A phenylalanine sits amid the helices of this site on a mobilization protein from Bradyrhizobium, with leucines and a methionine nearby and charged side chains around them. A 63-residue minibinder is set against this surface. All structures and binding effects described here are computed predictions, and none is an experimental measurement.

Target sequence: MSDISAARSDTDELARRRSLAAARQSRETERGALLQKLIQTENKALELRDWVARQETKEQDGLSPEMRRLIVWAKELLCDMERFLLPAELSELLEARDLFPETDELADPLGDPPPLRPWGR

Starting binder sequence: NEEEEKRRAFLAALEEAAERAPDNEDAVRRALFSVFIESDEDDFLYSFAAIRSVLRRRRRRRR

That phenylalanine is the target's F84. In the starting design, which is the first lead, it meets F33, F36 and I37 from the binder's second helix and F48 from its third. Each mutant is made from the current lead and compared with it.

## Mutant 1: positions 29 and 30

With R29->F and R30->L introduced, the binder's predicted affinity for the target falls. In the current lead, both of these second-helix arginines form salt bridges to the target's E89, and R30 also pairs with E92. The new F29 lies against the target's R83 and F84, and L30 against E92 and L93. Nonpolar contact appears to be a poor exchange for charge pairing at this acidic edge, though the two changes cannot be judged separately.

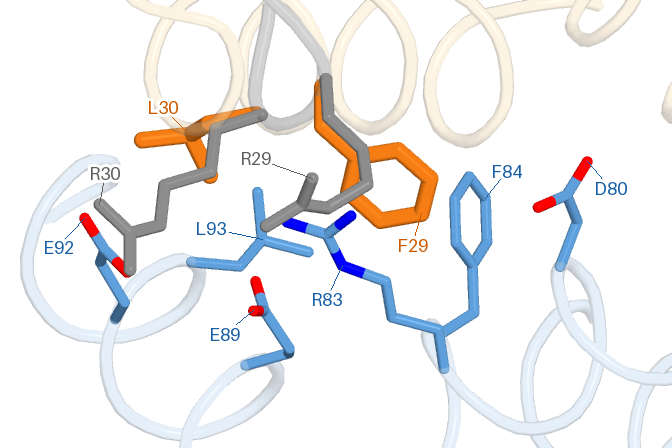
R29->F and R30->L near the target's R83, F84, E89 and E92, with old side chains in gray, new ones in orange and target residues in blue. Dashes in these pictures mark polar contacts in a single prediction; the text goes by what most predictions agree on, which may be fewer bonds.

## Mutant 2: position 45

When L45->I is modeled, the stability of the complex is essentially unaffected. The binder's L45, in the third helix, touches the target's K44, L77 and M81. Isoleucine keeps K44 and L77 but no longer reaches M81, a loss this position seems to tolerate. The current lead keeps its leucine.

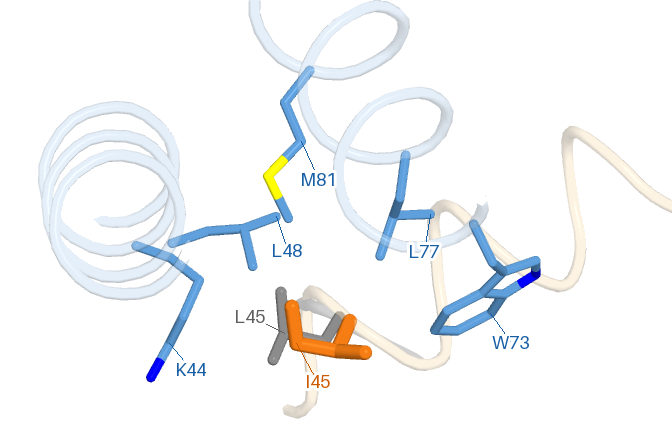
L45->I beside the target's K44, L77 and M81.

## Mutant 3: position 36

In this binder, F36->D is predicted to reduce binding sharply. The binder's F36 rests against the target's K37 and F84 and makes a backbone hydrogen bond to K37. The mutant cannot be placed on the target with confidence, so its contacts are unknown. A short, charged aspartate probably cannot replace a ring that covers both an aromatic neighbor and the hydrocarbon stem of a lysine.

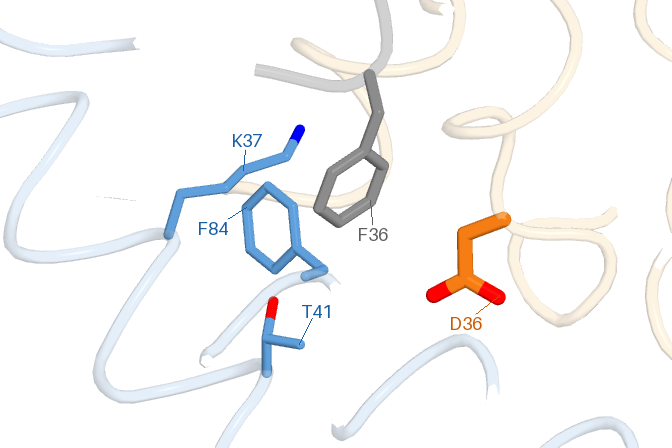
F36->D, laid onto the earlier design's pose, with the target's K37, T41 and F84.

## Mutant 4: position 37

With I37->K introduced, the computed affinity drops. The binder's I37 sits against the target's L34 and F84. Lysine still touches L34 and finds a salt bridge with the target's E30, but it loses F84 and brings a positive charge close to the target's R97. The new ion pair apparently does not pay for the repulsion and the lost hydrophobic contact.

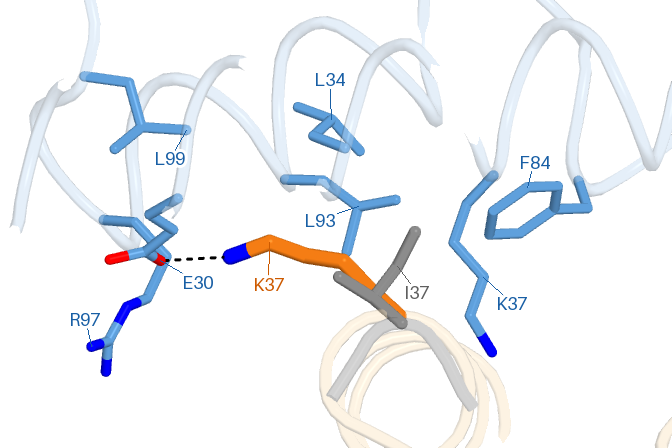
I37->K among the target's E30, L34, F84 and R97.

## Mutant 5: positions 33 and 45

When F33->R and L45->F are modeled together, the complex is stabilized. The binder's F33 touches only the target's F84. Arginine keeps that contact, adds L93, forms salt bridges with E89 and E92, and hydrogen bonds to the backbone of E89. Its long stem and charged tip suit a place where hydrophobic surface meets acidic surface.

The binder's F45 retains the leucine's partners and also reaches the target's L48. Either change could supply the gain, and both are carried into the new lead.

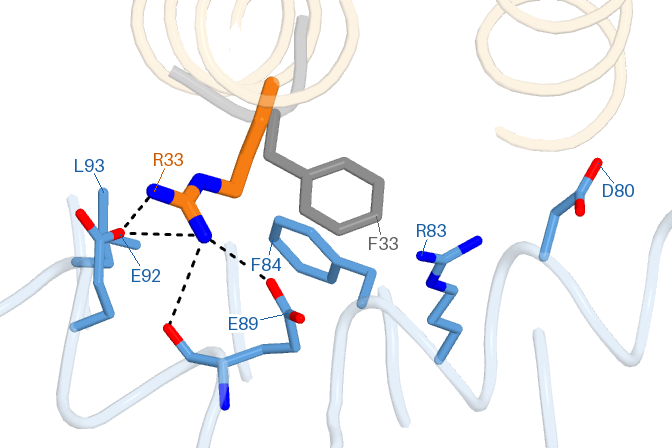
F33->R with the target's F84, E89, E92 and L93.

## Mutant 6: positions 37 and 56

In this binder, I37->Y with R56->K makes little difference to predicted binding. In the current lead, I37 touches the target's L34, F84, L93 and R97. Tyrosine gives up R97, spreads onto K37, L38 and L90, and hydrogen bonds to the backbone of F84.

Meanwhile, K56 loses the salt bridge that R56 makes to the target's E76, and the binder's E38 loses its bridge to R97. Gains and losses may cancel, and neither change is kept.

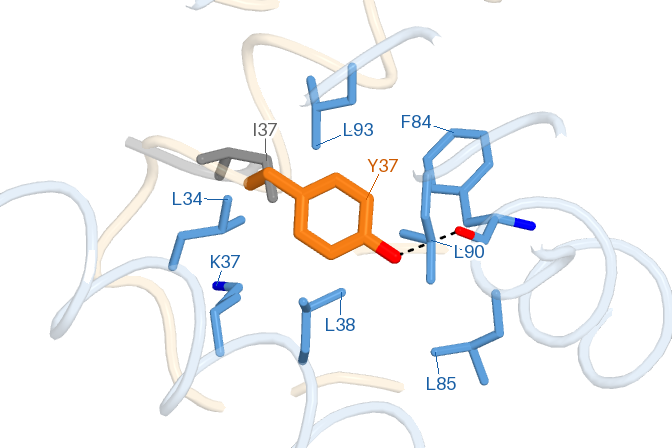
I37->Y near the target's L34, L38, F84, L90 and L93.

## Mutant 7: position 44

With F44->I introduced, the predicted affinity rises. The binder's F44, in the third helix, lies across the target's K37, Q40, T41 and K44. Isoleucine keeps all but K37, which the binder's I37 now touches, and the binder's R30 gains a salt bridge with the target's E92.

A smaller side chain may let the helices settle more comfortably, although the contacts do not establish this. The mutant becomes the current lead.

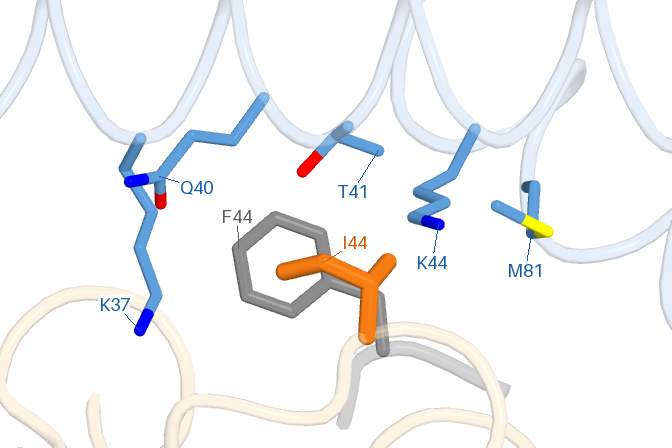
F44->I facing the target's K37, Q40, T41 and K44.

## Mutant 8: position 48

When F48->I is modeled, the complex is strongly destabilized. The binder's F48 extends from the third helix to touch the target's T41, L77, D80, M81 and F84. Isoleucine holds on to L77, D80 and M81 but falls short of T41 and F84. The kind of change that helps at position 44 thus hurts here, probably because the broad ring spans a space that a compact side chain leaves partly empty.

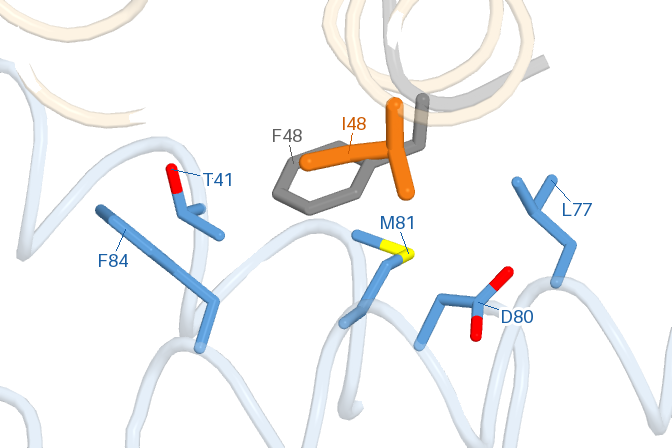
F48->I among the target's T41, L77, D80, M81 and F84.

## Mutant 9: positions 38 and 41

In this binder, E38->M with E41->D is expected to reduce binding. The binder's E38 forms a salt bridge with the target's R97, which methionine trades for contact with E30 and A33. In the binder's loop, E41 only grazes the target's K37, whereas D41 makes a backbone hydrogen bond to it. The lost charge pair is a plausible cause, but it is not tested alone.

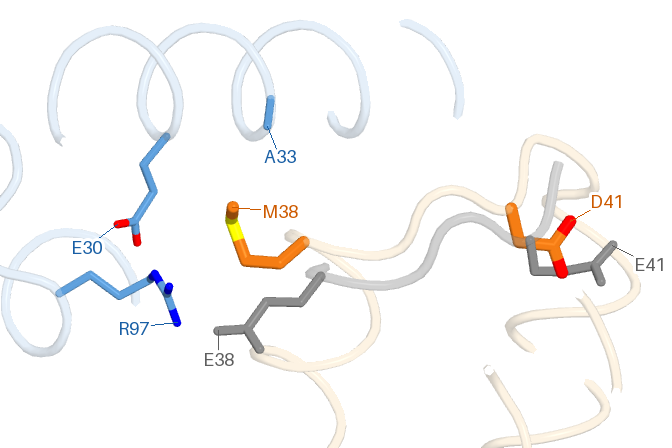
E38->M and E41->D, with the target's E30, A33 and R97.

## Mutant 10: positions 36, 37 and 38

With F36->Y, I37->V and E38->D introduced, the modeled affinity rises. Tyrosine preserves the ring's contacts with the target's K37 and F84, and adds hydrogen bonds to T41 and, through the backbone, to K37. Valine keeps the target's L34 and F84 while releasing K37 and L93. Aspartate maintains the salt bridge to R97 on a shorter side chain.

Nearby, the binder's S34 begins hydrogen bonding to the target's R97, and farther off its R52 bonds to the backbone of E76. The shorter side chains may allow a closer polar fit, but the credit belongs to the set. All three changes enter the current lead.

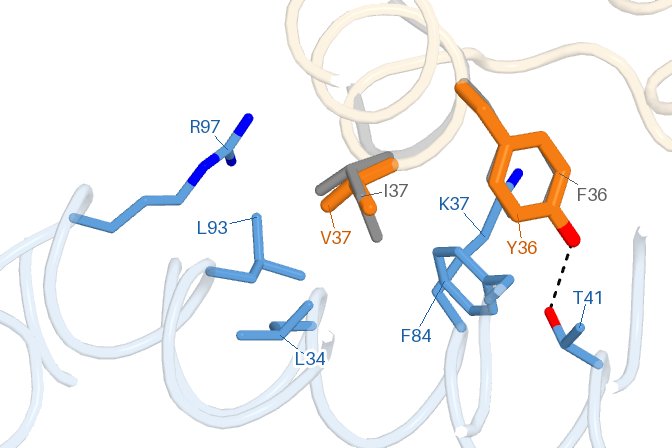
I37->V and F36->Y with the target's L34, K37, T41 and F84.

## Mutant 11: positions 36 and 37

When Y36->H and V37->N are modeled, the complex becomes far less stable. Histidine still touches the target's K37 and hydrogen bonds to T41, and asparagine still touches L34. However, both lose the target's F84, and the backbone bond from position 36 to K37 disappears. This suggests that the T41 hydrogen bond cannot make up for nonpolar cover over F84.

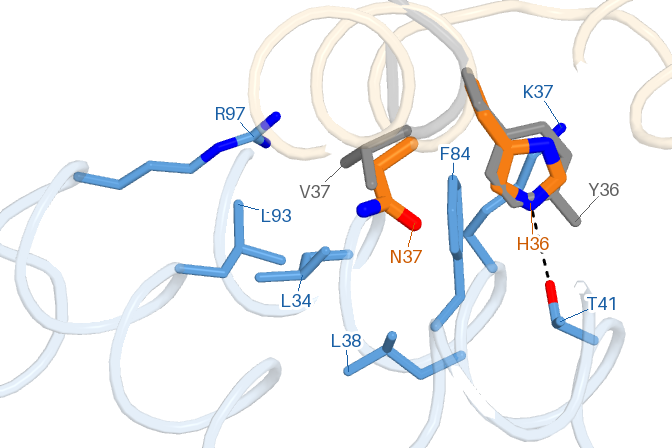
V37->N and Y36->H near the target's L34, K37, T41 and F84.

## Mutant 12: positions 29, 36 and 44

In this binder, R29->H, Y36->F and I44->Y together reduce predicted binding greatly. H29 stays against the target's R83 but loses the salt bridge to E89, and F36 lacks the hydroxyl that bonds to T41. Y44 adds the target's K37 and T41 to the isoleucine's contacts and hydrogen bonds to Q40.

A ring at position 44 again accompanies a poorer prediction despite touching more of the target, though the lost polar bonds may matter as much.

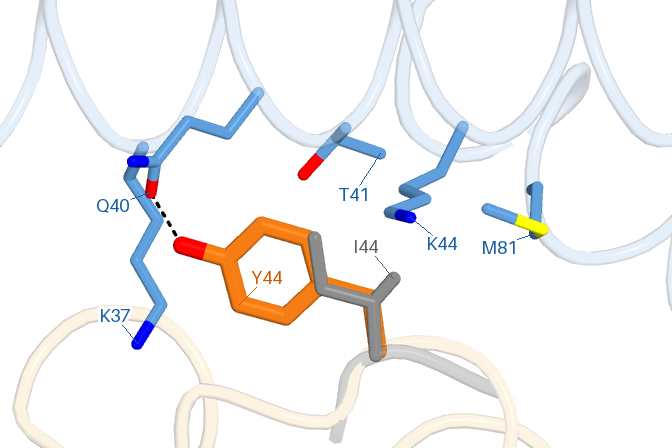
I44->Y facing the target's K37, Q40, T41 and K44.

## Mutant 13: positions 24, 45 and 57

With N24->D, F45->L and R57->E introduced, the computed affinity holds about steady. Binder positions 24 and 57 have no lasting contact with the target before or after. L45 gives up the target's L48 but keeps K44, L77 and M81. The ring therefore seems dispensable, hinting that R33 supplies much of the gain in mutant 5. The current lead is unchanged.

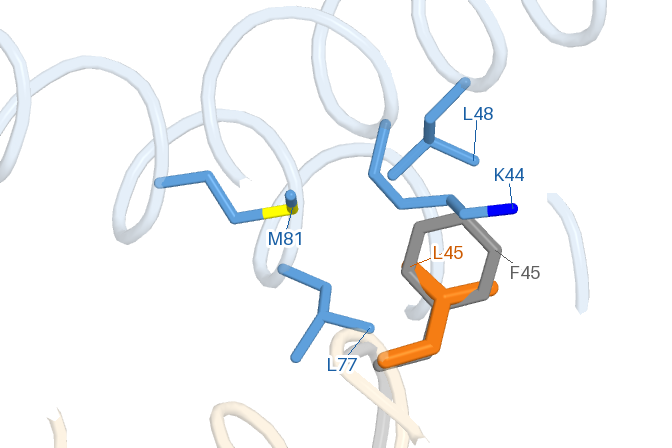
F45->L beside the target's K44, L48, L77 and M81.

## Mutant 14: position 48

When F48->I is modeled again, now in the current lead, the complex is heavily destabilized. Isoleucine touches only the target's L77 and M81, losing T41, D80 and F84. The binder's Y36 and R52 also lose their backbone hydrogen bonds, to the target's K37 and E76 respectively. The gains at positions 36 to 38 evidently do not compensate for the missing ring.

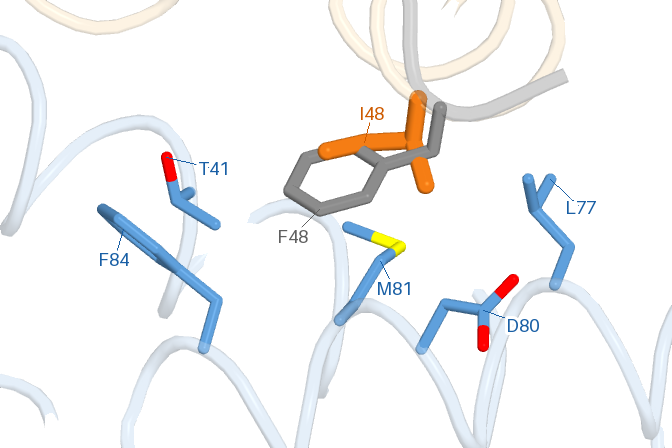
F48->I with the target's T41, L77, D80, M81 and F84.

## Mutant 15: positions 38, 48 and 52

In this binder, D38->E, F48->R and R52->A are predicted to weaken binding severely. E38 only brushes the target's R97, where D38 forms a salt bridge. R48 reaches the target's L77, M81 and F84 but loses T41 and D80, and it puts a charge in largely nonpolar surroundings. A52 abandons the arginine's salt bridge to D80 and its hydrogen bond to the E76 backbone. Any of these could contribute.

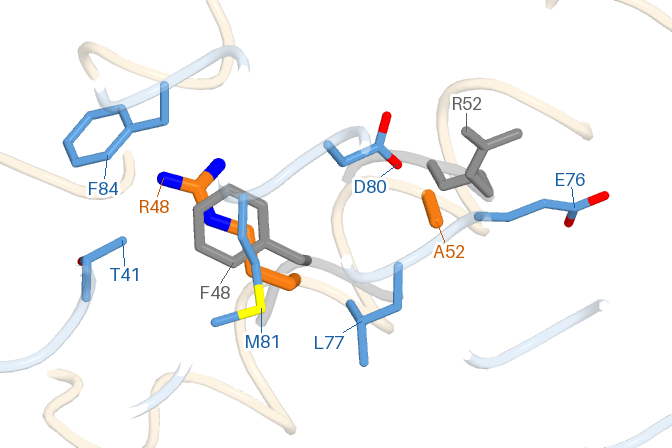
F48->R and R52->A near the target's E76, L77, D80, M81 and F84.

## Mutant 16: positions 30, 38 and 52

With R30->V, D38->E and R52->N introduced, the predicted affinity falls steeply. Valine loses the salt bridge to the target's E92 and scarcely reaches it. E38 keeps the bridge to R97 but comes near the target's E30, a like charge. Asparagine offers D80 a neutral hydrogen bond in place of an ion pair and loses E76. Removing arginines from both acidic patches is a likely cause.

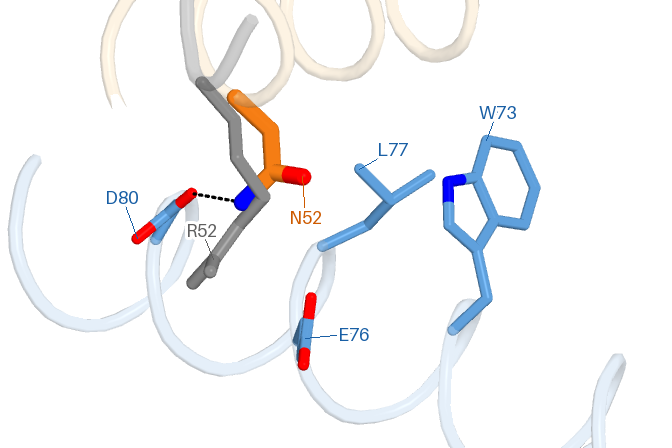
R52->N beside the target's E76 and D80.

## Mutant 17: position 48

When F48->M is modeled, the complex is greatly destabilized. Methionine reaches the target's L77, M81 and F84 but misses T41 and D80, and the binder's Y36 and R52 again lose their backbone hydrogen bonds. Hydrophobicity and contact with F84 are therefore not enough. Every replacement tried here loses the target's T41, suggesting that the full width of the ring matters.

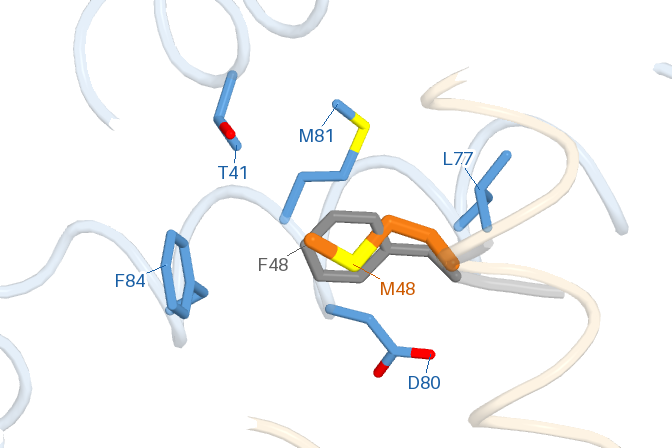
F48->M among the target's T41, L77, D80, M81 and F84.

## Mutant 18: positions 30, 37 and 52

In this binder, R30->W, V37->I and R52->I cause a large drop in predicted binding. Tryptophan lies along the target's E92, L93 and A96, I37 adds L93 and R97 to the valine's contacts, and I52 touches E76, L77 and D80. Yet the salt bridges from positions 30 and 52 are gone, as is the binder's R29 bridge to E89. As in mutant 1, extra nonpolar contact seems unable to replace complementary charge.

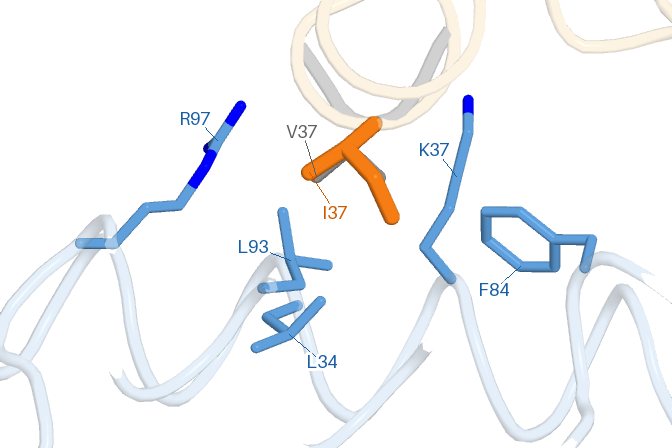
V37->I with the target's L34, F84, L93 and R97.

## What the predictions favor

The best design is mutant 10, which carries F33->R, F36->Y, I37->V, E38->D, F44->I and L45->F. It has a confidently modeled interface and is predicted to bind far better than the starting design.

Final binder sequence: NEEEEKRRAFLAALEEAAERAPDNEDAVRRALRSVYVDSDEDDIFYSFAAIRSVLRRRRRRRR

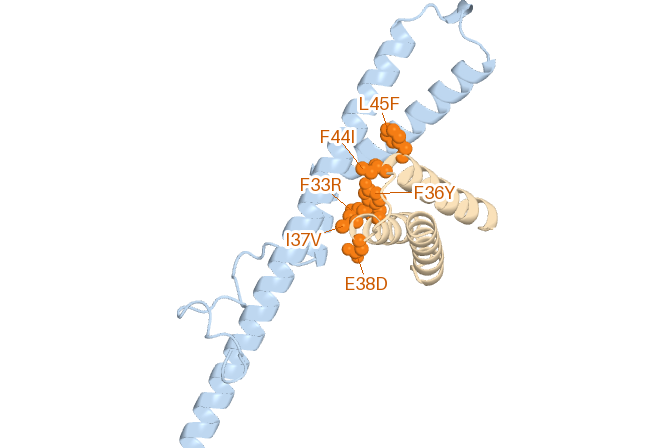
The final complex, with the target in pale blue, the binder in pale orange and side chains that differ from the start as orange spheres.

At the center, the predictions favor phenylalanine at binder position 48, spanning the target's T41, L77, D80, M81 and F84. They also favor covering F84 with an aromatic ring at position 36, where tyrosine can bond to T41, and a hydrophobic residue such as valine at 37. Binder position 44 does better with isoleucine than phenylalanine, while 45 accepts leucine, isoleucine or phenylalanine.

Around this center, they favor matching the target's charges: binder arginines at 29, 30 and 33 for E89 and E92, an arginine at 52 for E76 and D80, and an acidic residue at 38 for R97. These preferences come from combined changes, so the value of each is less certain.

The changes to avoid, by these predictions, are replacing the ring at 48, putting charged or small polar residues at 36 or 37, and trading the binder's salt bridges for nonpolar contact.